Shaping a minibinder against a DUF4031 protein

A lone tryptophan, set on a helix right after two arginines, marks the binding site on our target, a DUF4031 domain-containing protein from Pseudomonadota. Its partner here is an 85-residue minibinder. Every structure and outcome below is a prediction, with no binding measurements behind it.

Target sequence: MTVYVDTMRAPFRGMVMCHMVADTSEELLAMADRIGVARRWIQKAGTAHEHFDISLSKRQLAVAAGAVEIDRRRLAQLLRAKQHTISARKADTRPS

Starting binder: RTRESLQREVDELIQKLFRKVAKKAERRAAAIAASGASSLPEDEIAMRIFGEQFWGIFRRVLNTIEDPRLAIRELRRAIRELDAQ

Co-folded model of the target and the binder:
Amino acid sequence: MTVYVDTMRAPFRGMVMCHMVADTSEELLAMADRIGVARRWIQKAGTAHEHFDISLSKRQLAVAAGAVEIDRRRLAQLLRAKQHTISARKADTRPS
Amino acid sequence: RTRESLQREVDELIQKLFRKVAKKAERRAAAIAASGASSLPEDEIAMRIFGEQFWGIFRRVLNTIEDPRLAIRELRRAIRELDAQ
Repeated sequence: MTVYVDTMRAPFRGMVMCHMVADTSEELLAMADRIGVARRWIQKAGTAHEHFDISLSKRQLAVAAGAVEIDRRRLAQLLRAKQHTISARKADTRPS
Repeated sequence: RTRESLQREVDELIQKLFRKVAKKAERRAAAIAASGASSLPEDEIAMRIFGEQFWGIFRRVLNTIEDPRLAIRELRRAIRELDAQ
């Protein structure tokens, strides 16, 4: 059960932004609360791509609280695995 | 060219794309705020536009992460498309 932060550096309005994702929505929201990021900023809620866009200062807080740093390659692998899990569960419940 | 050199070009193009998307998001947010079409603060409008537009383009790059040459072509195409808007 893990929260992850990527190495993206997106300059925006005087800040540098990166992404924060997690294995579950609950873990993601709990970390957001802990680092002081309002829950309303969540993107793509309920999908494999749910994430927060966070500043580098918030990234440092997340890492201090146990978030794992991942690169672009690992982020792609994580998102693909989350999507597969969601798709497999839908296929199990979908009428034929 | 080396894989390291190609990967550095991918990173440079991603940064260029970030800057272009951010600039367009700021301009569009200013227009929306000036028109009164939204009650949200201009900063919040800009951040939402930036995040949505960038994630869509970035996701296409993630789908090509194993081949930096394809990633470069996709990023250059995305930048040209953005410039044509």

The binder's first helix lies against target residues M8 through R13 and also reaches R72. Its second helix runs from the target's tryptophan, W41, past F12 and H19 to L75 and A76, and the loop that follows meets target R72 and R73. Each design makes one substitution in the parent, the best binder so far, and is compared with it.

1. Problem: Binder F54, in the second helix, rests against target M8 and H19. What does F54->T do? Solution: Predicted binding is sharply reduced. The variant cannot be placed on the target with confidence, so its contacts are unknown, but threonine is probably too small to replace the ring.

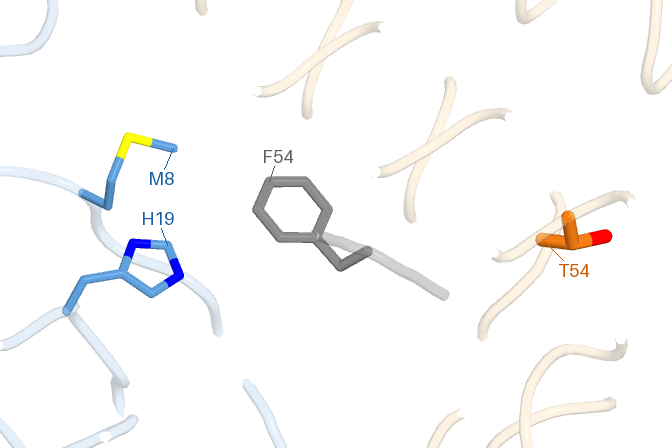
F54->T laid onto the parent's pose near target M8 and H19, with the old side chain gray, the new one orange and target residues blue. These views use one predicted model apiece and draw its polar contacts as dashes; only those that persist from model to model count as bonds in the text.

2. Problem: Binder D43, early in the second helix, forms a salt bridge with target R13. How does D43->G fare? Solution: Predicted binding is essentially unchanged, and the parent stays. Glycine only grazes R13, while binder L62 gains target L75 and binder W55 loses target K44. The salt bridge appears dispensable.

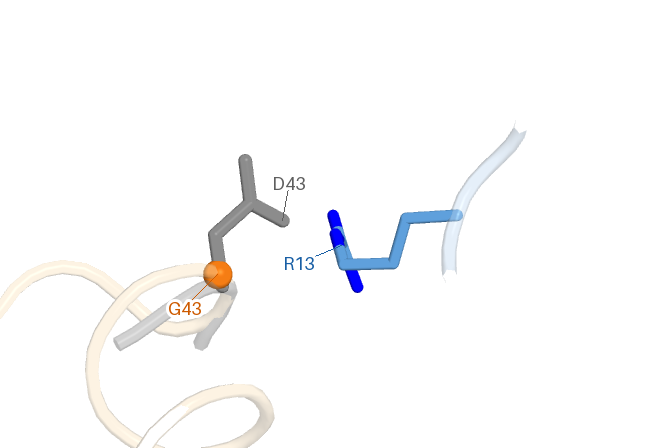
D43->G beside target R13.

3. Problem: In the binder's loop, E66 pairs with the positive charge of target R73. What follows from E66->D? Solution: The substitution is computed to be favorable and is carried forward. Aspartate keeps the salt bridge, while the one between binder D43 and target R13 disappears. A shorter acid may give up less freedom on pairing, though the contacts alone do not explain the gain.

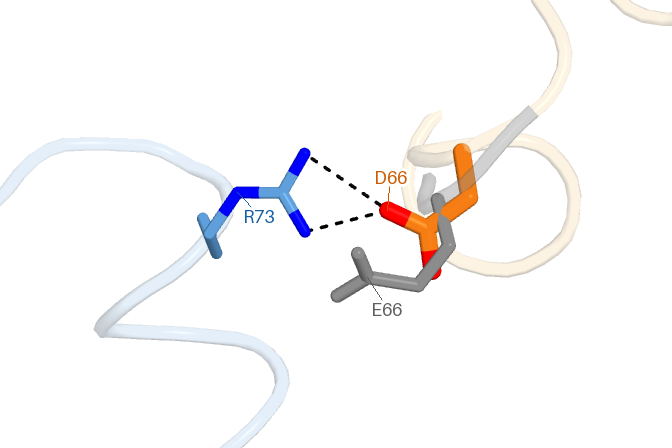
E66->D beside target R73.

4. Problem: Binder R59, in the second helix, leans on H49 in a target loop. What is the effect of R59->M? Solution: Predicted binding is greatly improved, and this becomes the parent. Methionine keeps the contact, binder W55 gains a hydrogen bond to H49, and binder R3 no longer sits near the like charge of target R73. A flexible, uncharged side chain plausibly lets this region settle better.

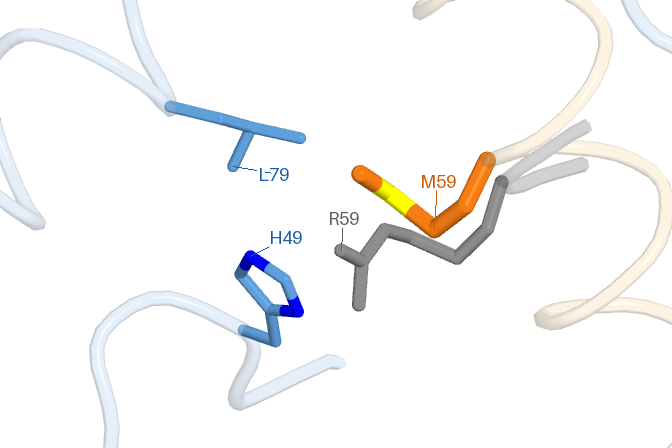
R59->M with target H49 and L79.

5. Problem: Binder M59 now lies against target H49. How does M59->W compare? Solution: The design is far inferior by the score. Tryptophan touches both H49 and target L79, but binder F54 loses target D53, binder V61 loses target R72, and binder R3 again approaches target R73. The rigid double ring may nudge the helix out of place.

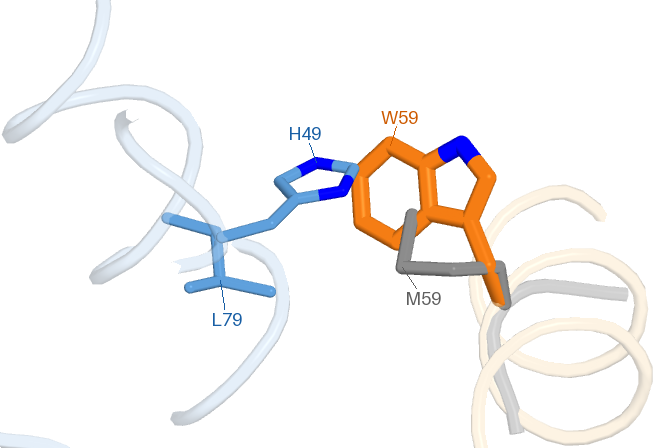
M59->W with target H49 and L79.

6. Problem: Binder I65, in the loop, contacts target R72 and R73. Does I65->V matter? Solution: The two designs are about level by the score, so isoleucine stays. Valine reaches both arginines, which suggests the extra carbon is unnecessary. New contacts from binder F58 to target D6 and binder L62 to target L75 bring no evident benefit.

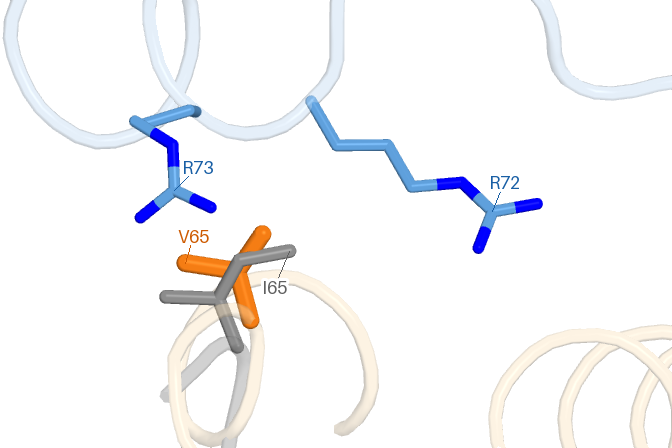
I65->V with target R72 and R73.

7. Problem: Binder W55, in the second helix, touches target H19, K44, H49, H51 and L79, and hydrogen bonds to H49. What happens with W55->N? Solution: This is expected to be a much weaker binder. Asparagine retains only K44 and H51. Binder F54 also loses target M8 and M17, and the salt bridge from binder E26 to target R13 opens, so the broad indole likely steadies the wider interface.

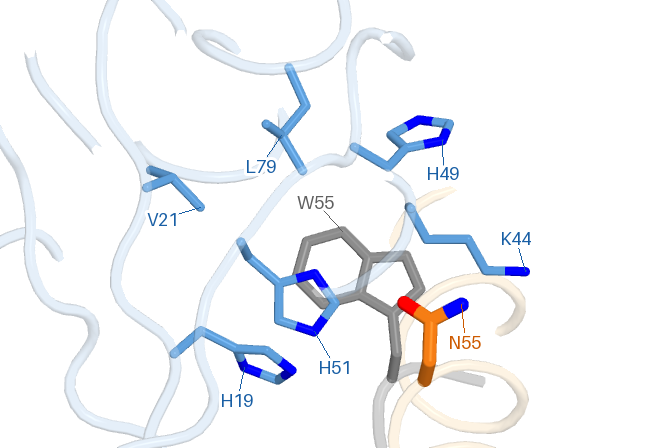
W55->N among target H19, K44, H49, H51 and L79.

8. Problem: Binder D43 now only brushes target R13. What does D43->W bring? Solution: Predicted binding stays about the same, and the substitution is not kept. The new ring meets target W41, while binder E26 and F50 pick up target F12 and A10, respectively. Added contact at this apparently peripheral position seems to count for little.

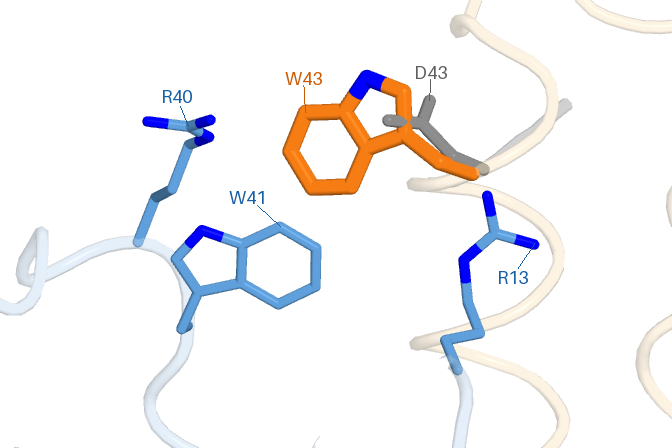
D43->W near target R13, R40 and W41.

9. Problem: Binder F18, in the first helix, covers target M8, R9 and A10. How is F18->Y received? Solution: It is computed to be unfavorable. Tyrosine loses R9, binder W55 loses its hydrogen bond to target H49, and binder I65 leaves target R72. Making room for the hydroxyl may shift the ring and the binder with it.

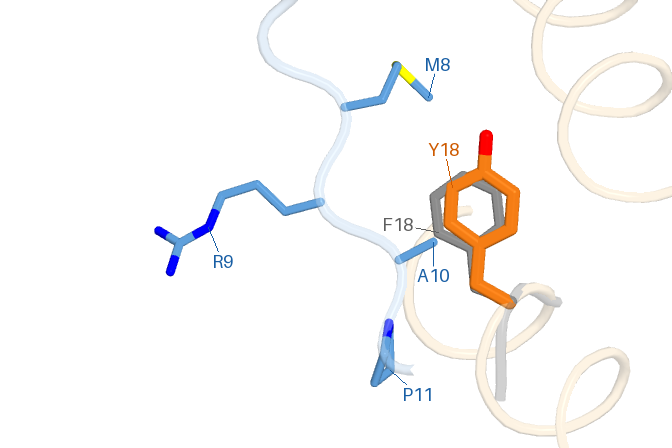
F18->Y along target M8, R9, A10 and P11.

10. Problem: In this parent, binder F54 is surrounded by target M8, A10, M17, C18, H19 and D53. What about F54->Y? Solution: Predicted binding is greatly reduced. Tyrosine keeps all those neighbors and adds hydrogen bonds to the backbone of M8 and M17, so the contacts offer no obvious cause. Stripping water from a hydroxyl and fitting it into a snug pocket may cost more than the bonds repay.

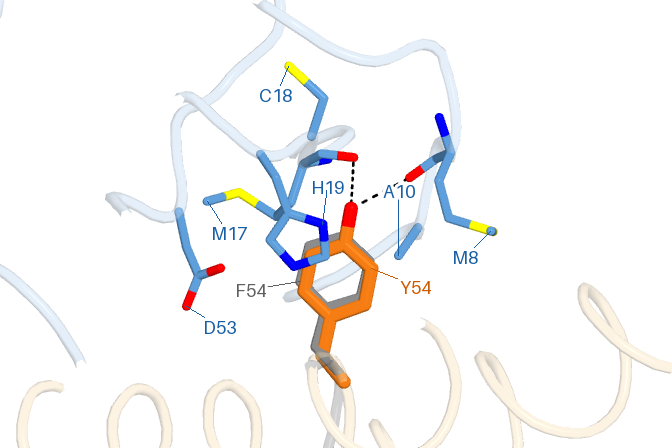
F54->Y among target M8, A10, M17, C18, H19 and D53.

11. Problem: Binder E44, in the second helix, forms a salt bridge with target R40 and lies against target W41. What does E44->N change? Solution: The substitution is computed to be strongly unfavorable. Asparagine still touches W41 but loses the bridge, and a renewed pairing of binder D43 with target R13 does not compensate. Charge, reach or both probably matter here.

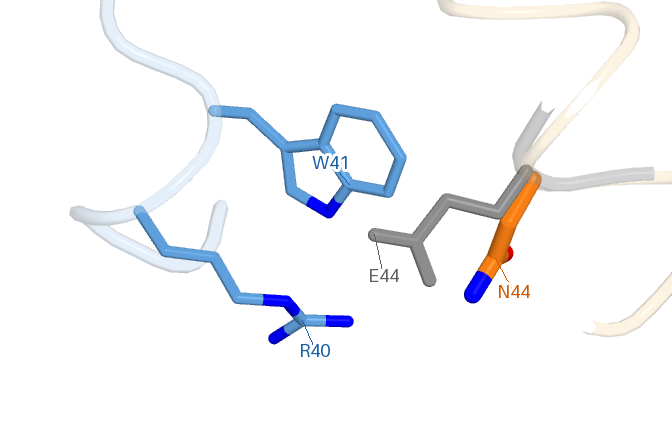
E44->N beside target R40 and W41.

12. Problem: Binder E26, in the first helix, lies along target R13 and pairs with its charge. Where does E26->W lead? Solution: By the score, the design is far inferior. Tryptophan contacts target F12 and R13 but cannot form a salt bridge, and the extra surface seems a poor exchange.

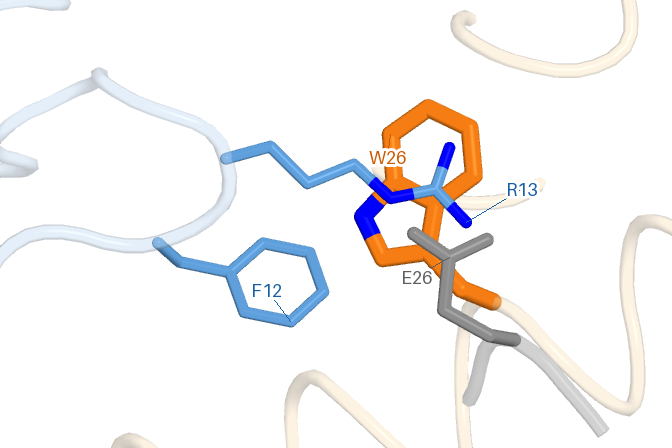
E26->W beside target F12 and R13.

13. Problem: Given that same pairing of binder E26 with target R13, how does E26->D do? Solution: Predicted binding is about unchanged, so glutamate remains. Aspartate gives up the packing but holds the salt bridge. Together with the tryptophan result, this points to negative charge as the main requirement.

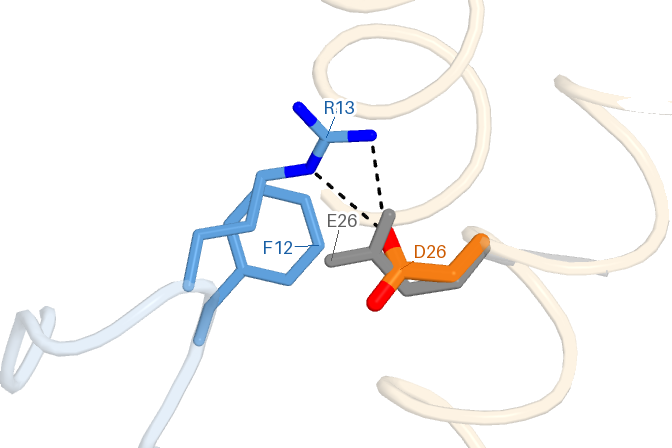
E26->D beside target F12 and R13.

14. Problem: Binder I14, in the first helix, makes only glancing contact with target M8 and R72. What comes of I14->Y? Solution: The result is expected to be a weaker binder. Tyrosine finds no lasting partner on the target. So little contact is lost that the cause is unclear, though the larger ring may fit poorly between the binder's helices.

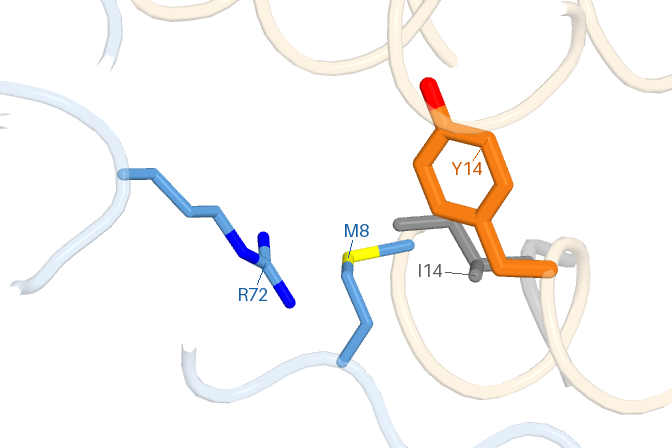
I14->Y near target M8 and R72.

15. Problem: With M59 and D66 now in the binder, F54 occupies the pocket lined by target M8, A10, M17, C18, H19 and D53. How does F54->T behave in this setting? Solution: Predicted binding is reduced. Threonine makes no consistent target contact, and binder F50 trades target M17 for A10. Binder E26 and F58 gain contacts, but these apparently cannot make up for an empty pocket.

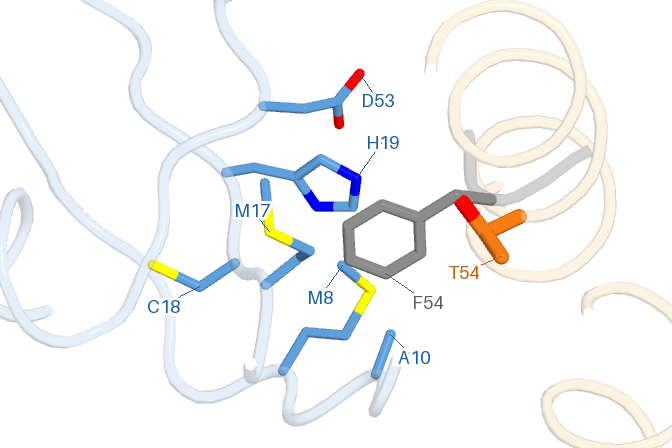
F54->T among target M8, A10, M17, C18, H19 and D53.

16. Problem: One helical turn from F54, binder F50 presses on target F12 and M17. What is the result of F50->A? Solution: It is computed to be highly unfavorable. Alanine keeps only F12, and binder F54 slips from target M8, M17 and C18 toward F12. The ring at position 50 probably both covers the target and braces its neighbor.

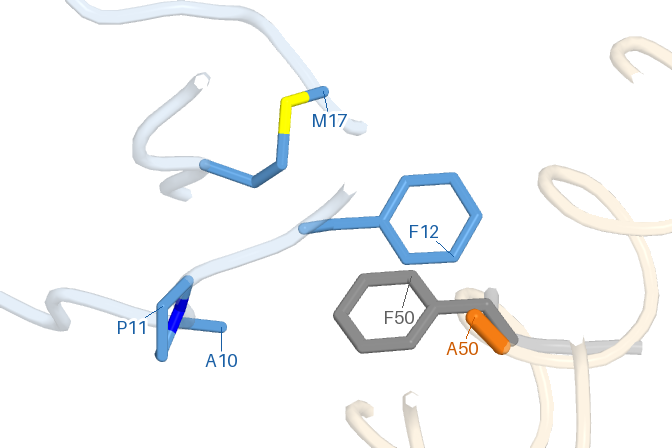
F50->A with target A10, P11, F12 and M17.

17. Problem: A turn to the other side of F54, binder F58 contacts target M8, H19 and L75. What does F58->T do? Solution: The design is superior by the score and becomes the parent. Threonine keeps M8 and H19, binder L62 takes over L75, and binder F50 gains target A10. A smaller side chain may let the helix seat more comfortably.

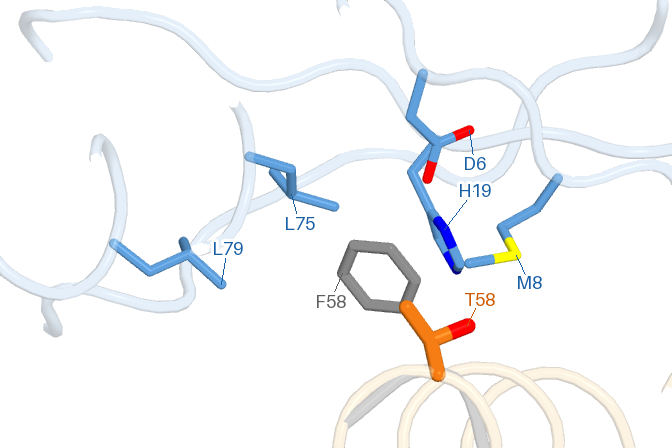
F58->T with target D6, M8, H19, L75 and L79.

18. Problem: Binder D43 still hardly reaches target R13. Does D43->F make a difference? Solution: The substitution is computed to be roughly neutral, and aspartate stays. Phenylalanine lies against target R13 and W41, yet as with glycine and tryptophan, the identity of this side chain seems unimportant.

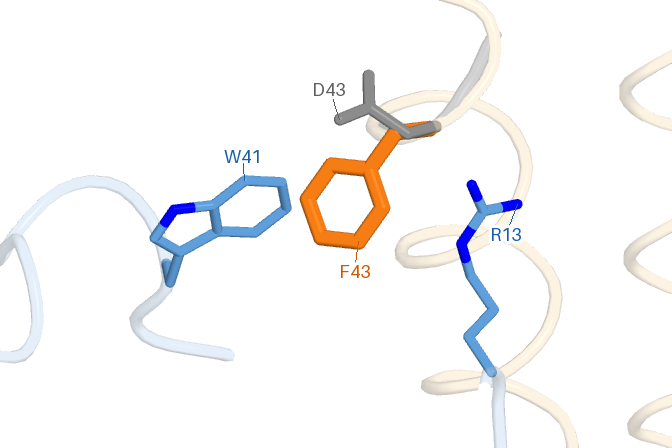
D43->F near target R13 and W41.

19. Problem: Binder T58 sits against target M8 and H19. How does T58->Y turn out? Solution: This is expected to be a far weaker binder. Tyrosine keeps both contacts, adds target D6, R72 and L75, and hydrogen bonds to D6. Those gains do not explain the drop, but crowding and a buried hydroxyl could, consistent with threonine also outranking phenylalanine.

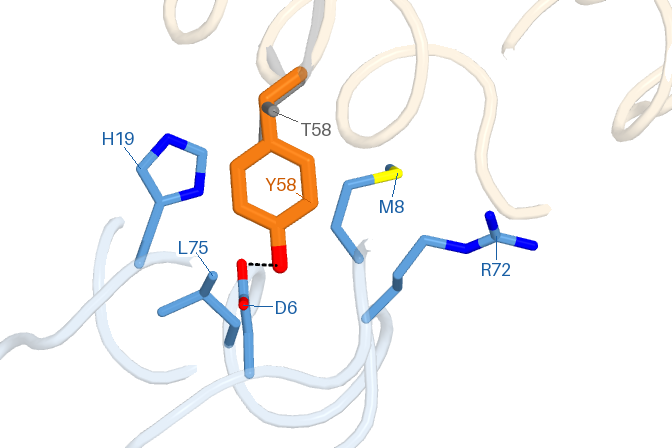
T58->Y among target D6, M8, H19, R72 and L75.

The best design overall is number 17, which carries F58->T/R59->M/E66->D. Its predicted binding is greatly improved over the start, and its interface is modelled with confidence.

Final binder: RTRESLQREVDELIQKLFRKVAKKAERRAAAIAASGASSLPEDEIAMRIFGEQFWGITMRVLNTIDDPRLAIRELRRAIRELDAQ

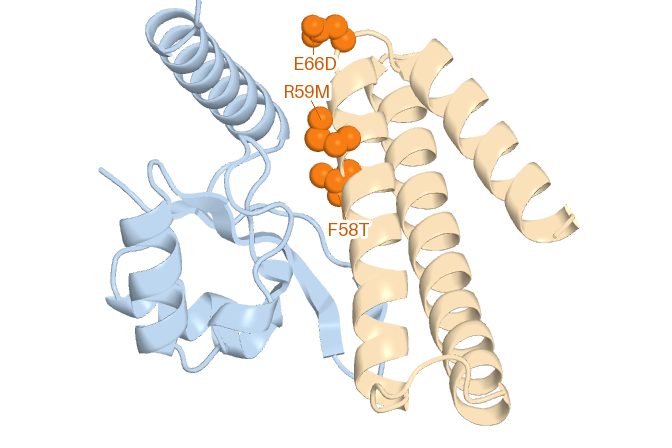
The final complex, with the target pale blue, the binder pale orange and the side chains that differ from the start as orange spheres.

For this target, the predictions favor an aromatic core on the binder's second helix: F50 over target F12 and M17, F54 in the pocket around target M8 and H19, and W55 against target H19, H49 and H51. Next to this core they prefer less bulk, with a small threonine at binder position 58 and a flexible, neutral methionine at 59. On the first helix, F18 and I14 are each preferred to tyrosine.

Around the core, the predictions favor acids facing the target's arginines. Binder position 26 accepts glutamate or aspartate for target R13, and position 66 prefers aspartate for target R73. Position 44 prefers glutamate to asparagine near target R40 and W41, although its salt bridge is absent from the final model. Binder position 43 tolerates very different side chains, and 65 takes isoleucine or valine.

The changes to avoid, by these predictions, are shrinking the core aromatics, removing the acids at 26 or 44, adding a hydroxyl to F18 or F54, and placing large rings at 58 or 59. Extra contacts or hydrogen bonds at these positions do not by themselves improve predicted binding, which appears to depend more on side chains of the right size and charge.